Q: The target is a DUF4240 domain-containing protein from Streptomycetaceae, possibly just one domain of it: MDTDTFWRLLADARAQAYDEEQQAENLTGLLAALAPEEIIAFERLYSGHHDRAYTWRLWAAGYVINGGCSDDGFDYFRDWLIARGRACYEQALADPDGLADMFWADGELAEAESVGYAAYHAYERVTGAELPYPEVAAGAARTAPAGEPWEEEDLADLLPKLSARFG

The starting minibinder is: KILIKIKKGKEVSPPEELDEEEVEEIIKEYKGAKILLPLESDYEVTLFFEFNGKKYEIEIFYDEDEKEEVKKFVEKLEEKLSQ

Where does it sit?

A: Across target helices carrying Arg8, Arg14 and Arg84, and loops around Ala17 and Met102. All structures and binding effects here are computed, and only experiments could confirm them.

Q: What do Leu3Asn and Lys5Leu do in the binder's first strand?

A: They are predicted to impair binding. Leu3 only grazes the target, but Lys5 hydrogen-bonds to the backbone of target Arg14 and Ala17, which a leucine side chain cannot do. The mutant has no reliable pose, and neither mutation is isolated.

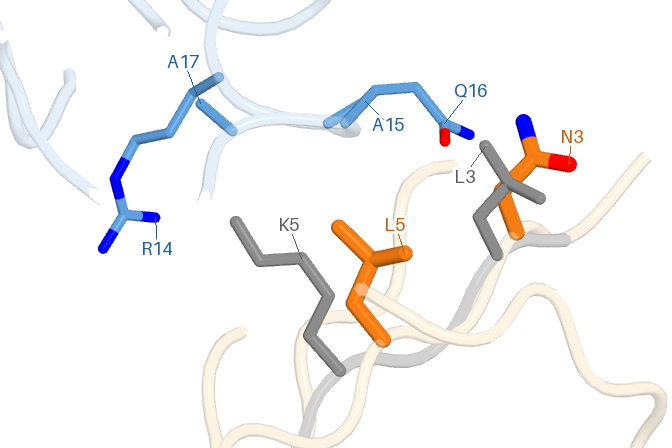
Lys5Leu and Leu3Asn near target Arg14 to Ala17, with old side chains gray, new ones orange and target residues blue. Throughout, dashed lines are the polar contacts of just the one model drawn; the text follows the consensus of the predictions, so the two can differ.

Q: And Pro14Asn in a loop, with Glu44Lys in the second strand?

A: Predicted affinity falls. Pro14 rests against target Tyr18, and Glu44 forms a salt bridge with target Arg14. Lysine might repel that arginine, though the mutant's placement is uncertain and either mutation could contribute.

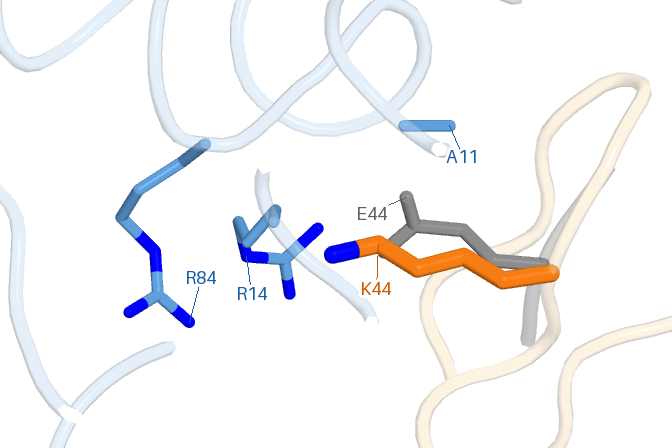
Glu44Lys overlaid on the earlier pose, near target Ala11, Arg14 and Arg84.

Q: What about the loop mutation Tyr43Leu?

A: Predicted binding is essentially unchanged, so tyrosine stays. Both side chains lie against target Trp7, Arg8 and Ala11, suggesting that this packing needs no aromatic ring.

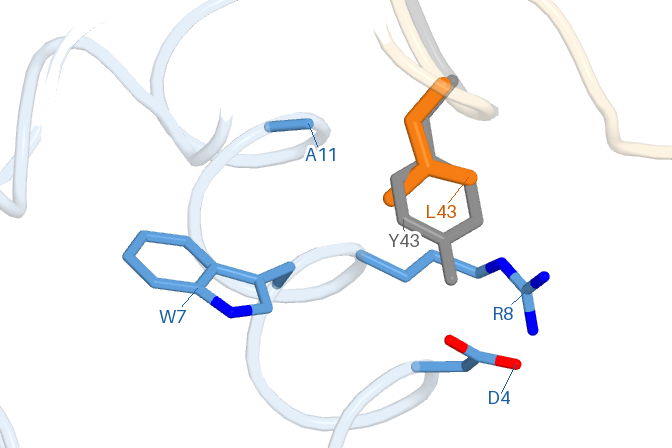
Tyr43Leu beside target Asp4, Trp7, Arg8 and Ala11.

Q: Lys5Ile with Phe48Val?

A: This mutant is expected to be a weaker binder, and its position is unresolved. Isoleucine cannot supply Lys5's hydrogen bonds, while valine may fall short of target Met102, which Phe48 reaches from the second strand.

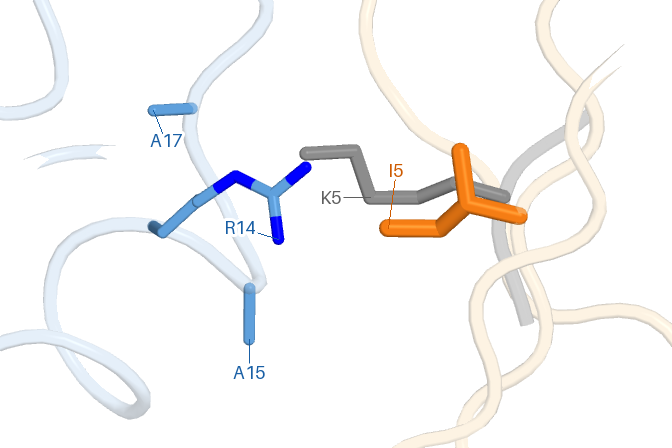
Lys5Ile beside target Arg14, Ala15 and Ala17.

Q: How does Lys5Ser fare alone?

A: Predicted binding is reduced, with no dependable pose. Serine can donate a hydrogen bond, but is probably too short to reach the target backbone as lysine does.

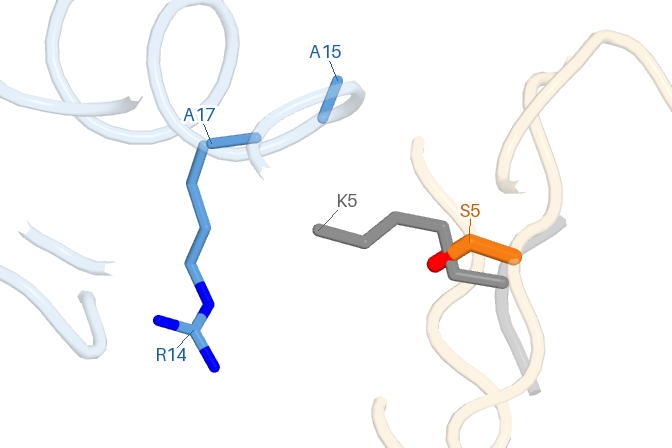
Lys5Ser near target Arg14, Ala15 and Ala17.

Q: What about Tyr43Phe, with Phe61Gln in the third strand?

A: Predicted affinity falls, and the mutant cannot be placed reliably. In the starting design, Phe61 lies against target Arg14 and Ala15. Since position 43 tolerates leucine, trading the ring at 61 for a polar amide seems the likelier cause, though the pair leaves that open.

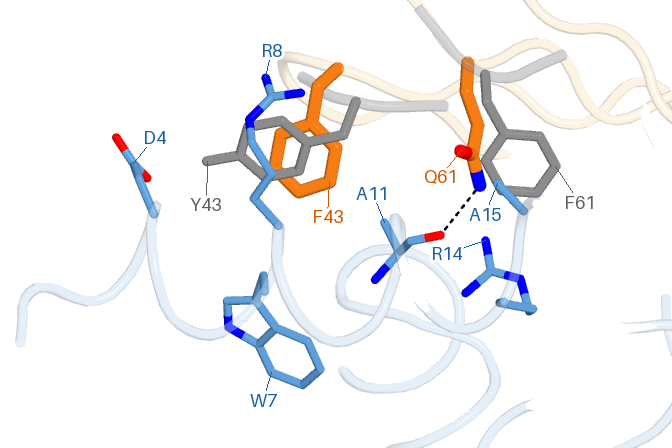
Tyr43Phe and Phe61Gln near target Trp7, Arg8, Ala11, Arg14 and Ala15.

Q: And Lys5Val?

A: It is expected to reduce affinity, so the starting design remains the current lead. Placement is again uncertain. Valine offers neither reach nor a side-chain donor, and the mutants at this position together suggest that both matter.

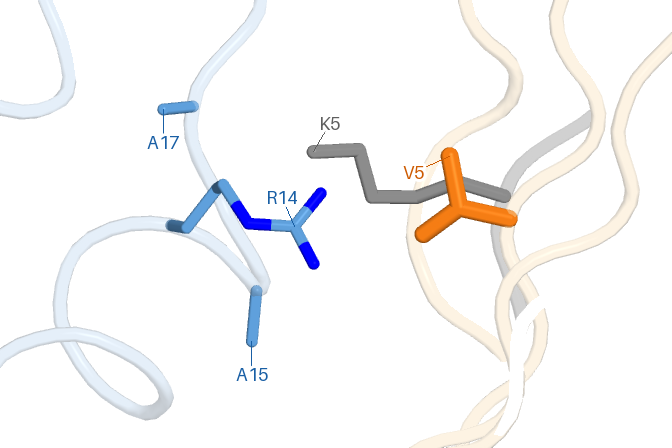
Lys5Val with target Arg14, Ala15 and Ala17.

Q: What does Tyr62Phe do, in the loop after the third strand?

A: It is predicted to improve binding, and this mutant becomes the current lead. Neither residue touches the target steadily. Binder Glu59 gains a salt bridge with target Arg84, but the contacts don't explain how removing a hydroxyl brings that about.

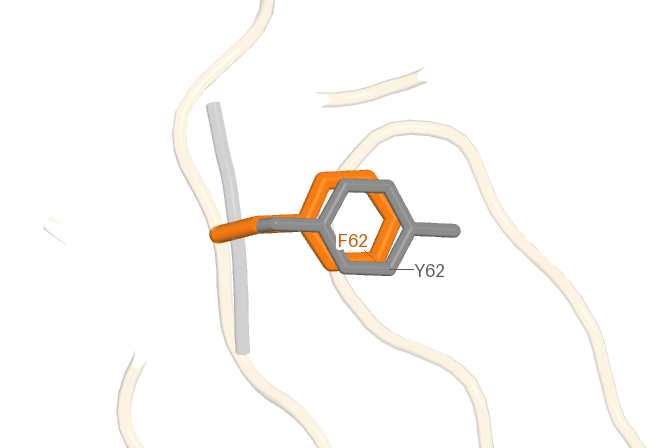
Tyr62Phe, with no target residue close enough to draw.

Q: Lys55Leu and Phe61Pro, both in the third strand?

A: Predicted affinity falls sharply, with no trustworthy pose. In the current lead, Lys55 rests against target Asp101 and Arg165, and Phe61 covers target Arg14 and Ala15. Proline removes that aromatic ring and, lacking a backbone NH, may disrupt the strand. Leucine may also suit its charged neighbors poorly.

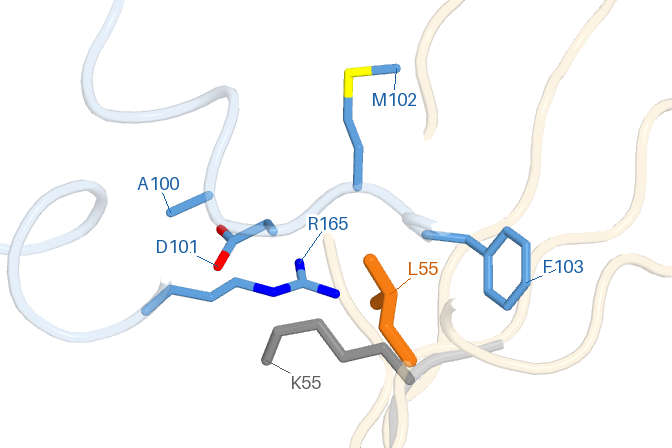
Lys55Leu overlaid on the earlier pose, near target Asp101, Met102, Phe103 and Arg165.

Q: How about the loop mutation Asp42Ala?

A: It is predicted to impair binding. Asp42 sits near the similarly charged target Asp4, so removing its charge might seem helpful. Yet alanine makes no lasting contact, binder Glu59 loses its bridge to target Arg84, and binder Pro14's neighbor Pro15 leaves target Tyr18. Aspartate may help shape the loop.

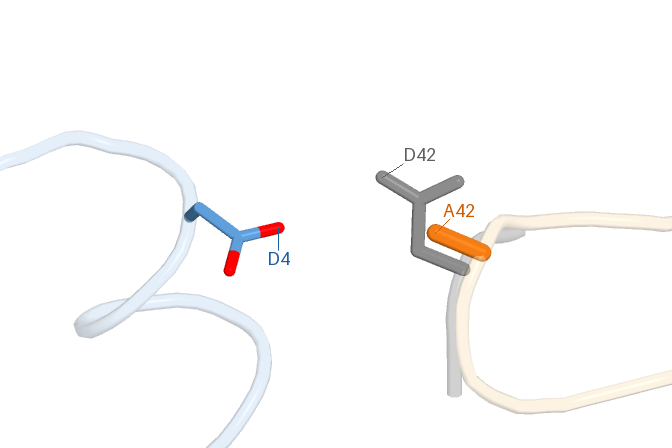
Asp42Ala near target Asp4.

Q: What happens with Thr46Ser, in the second strand, and Lys55Gln?

A: Predicted affinity rises greatly, and both join the current lead. Thr46 only brushes target Arg84, whereas serine hydrogen-bonds to it. Glutamine hydrogen-bonds to target Arg165, putting a neutral partner where lysine places a like charge. Binder Leu37 also gains packing and a backbone hydrogen bond with target Asp101, and binder Phe48 reaches target Phe103. Either mutation, or both, could be responsible.

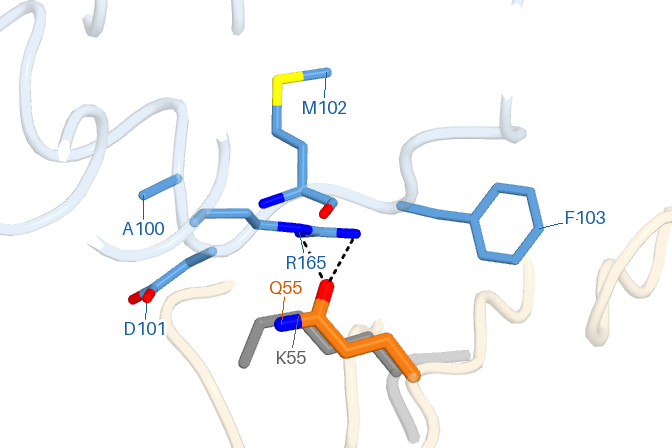
Lys55Gln beside target Asp101, Met102, Phe103 and Arg165.

Q: And Glu78Lys with Leu81Ile, in the second helix?

A: The pair is expected to enhance affinity and is carried forward. Neither position has a persistent target contact before or after. Binder Tyr43 gains packing and a hydrogen bond with target Arg86, but any link to these mutations is indirect and unexplained.

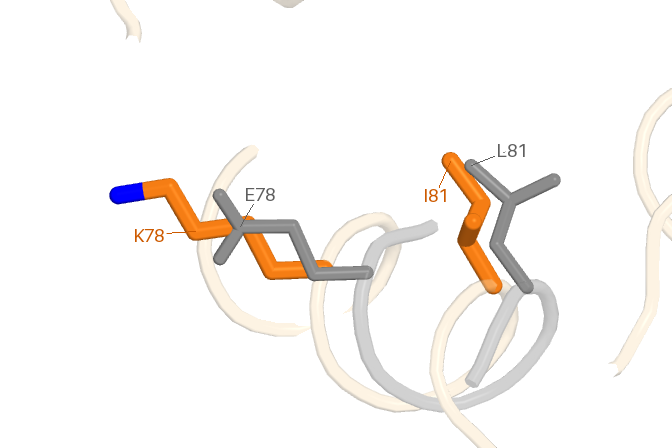
Glu78Lys and Leu81Ile, with no target residue near enough to show.

Q: What does Glu59Met do in the third strand?

A: Predicted binding is reduced. Glutamate bridges target Arg14 and Arg84, while uncharged methionine merely skims Arg14. Binder Ser46 and Leu37 also lose their hydrogen bonds. New contacts, including a salt bridge from binder Lys7 to target Glu108, apparently fail to compensate.

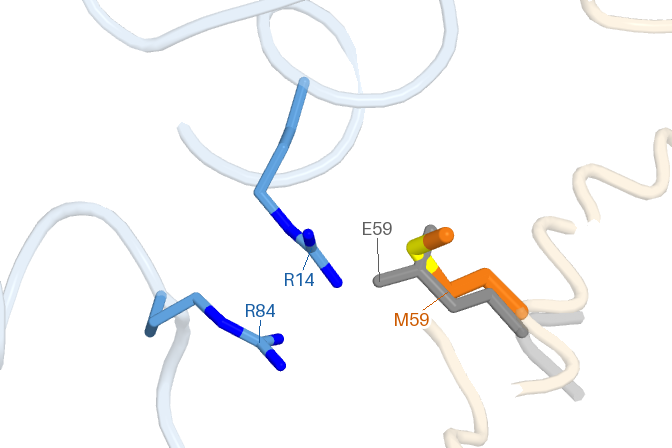
Glu59Met near target Arg14 and Arg84.

Q: Asp42Trp?

A: This mutant is expected to be a much weaker binder. In the current lead, Asp42's backbone hydrogen-bonds to target Arg8. Tryptophan holds no stable contact, neighboring Tyr43 lets go of target Asp4, and binder Leu37 loses its hydrogen bond. Since alanine also lowers predicted affinity, the loop may depend on aspartate itself, with bulk adding to the disruption.

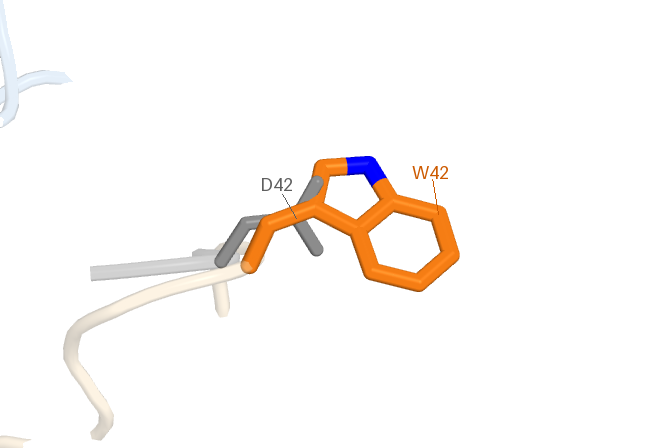
Asp42Trp, with no target residue within drawing range.

Q: How do the loop mutation Pro38Val and the strand mutation Glu44Asp fare?

A: Predicted binding is about the same, and neither is kept. Position 38 makes no steady contact either way. The shorter aspartate loses the salt bridge to target Arg14 and only grazes target Ala11 and Arg84. Other contacts disappear too, so the contacts don't explain this tolerance.

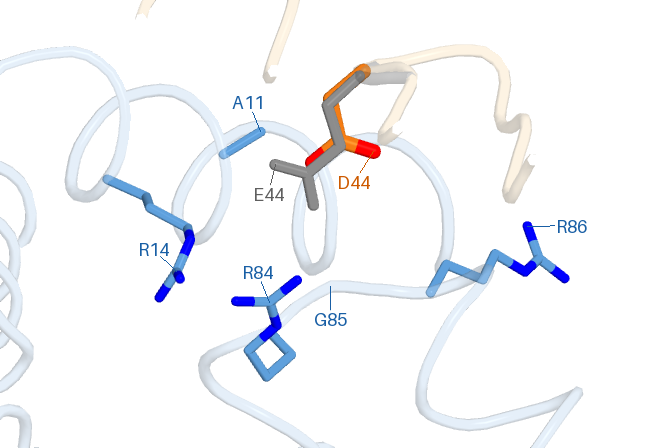
Glu44Asp near target Ala11, Arg14, Arg84 and Arg86.

Q: Which design is best overall?

A: The one carrying Thr46Ser, Lys55Gln, Tyr62Phe, Glu78Lys and Leu81Ile. It has a confidently modelled interface and is predicted to bind far better than the start: KILIKIKKGKEVSPPEELDEEEVEEIIKEYKGAKILLPLESDYEVSLFFEFNGKQYEIEIFFDEDEKEEVKKFVEKLKEKISQ

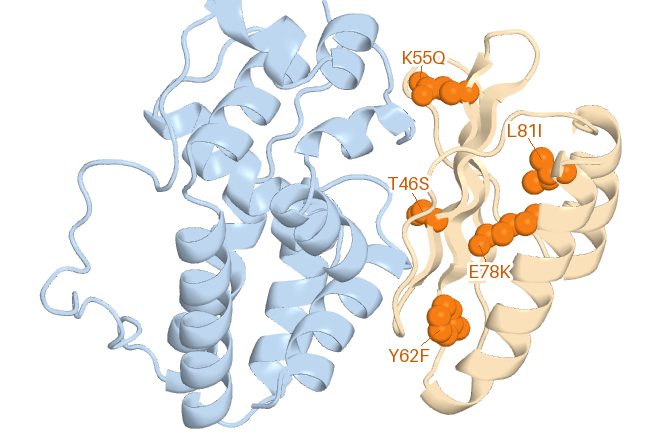
The final complex, with the target pale blue, the binder pale orange and side chains that differ from the start as orange spheres.

Q: So what does this target want from a binder?

A: The predictions favor acidic or neutral polar partners for its arginines: binder Glu59 for target Arg14 and Arg84, binder Glu57 and Ser46 for Arg84, and binder Gln55 for Arg165. The evidence for Ser46 and Gln55 comes as a pair, and position 44 appears to accept either acid.

They also favor a long hydrogen-bond donor, binder Lys5, to reach the target backbone around Ala17. Binder Leu39, Phe48 and Phe61 supply hydrophobic packing, while position 43 takes tyrosine or, in the starting design, leucine. Phe62 and the Lys78 and Ile81 pair seem to help indirectly.

The changes to avoid in the binder are short or nonpolar residues at 5, losing the charge at 59, and replacing Asp42. Paired mutations also argue, less directly, against a positive charge at 44 and against glutamine or proline at 61.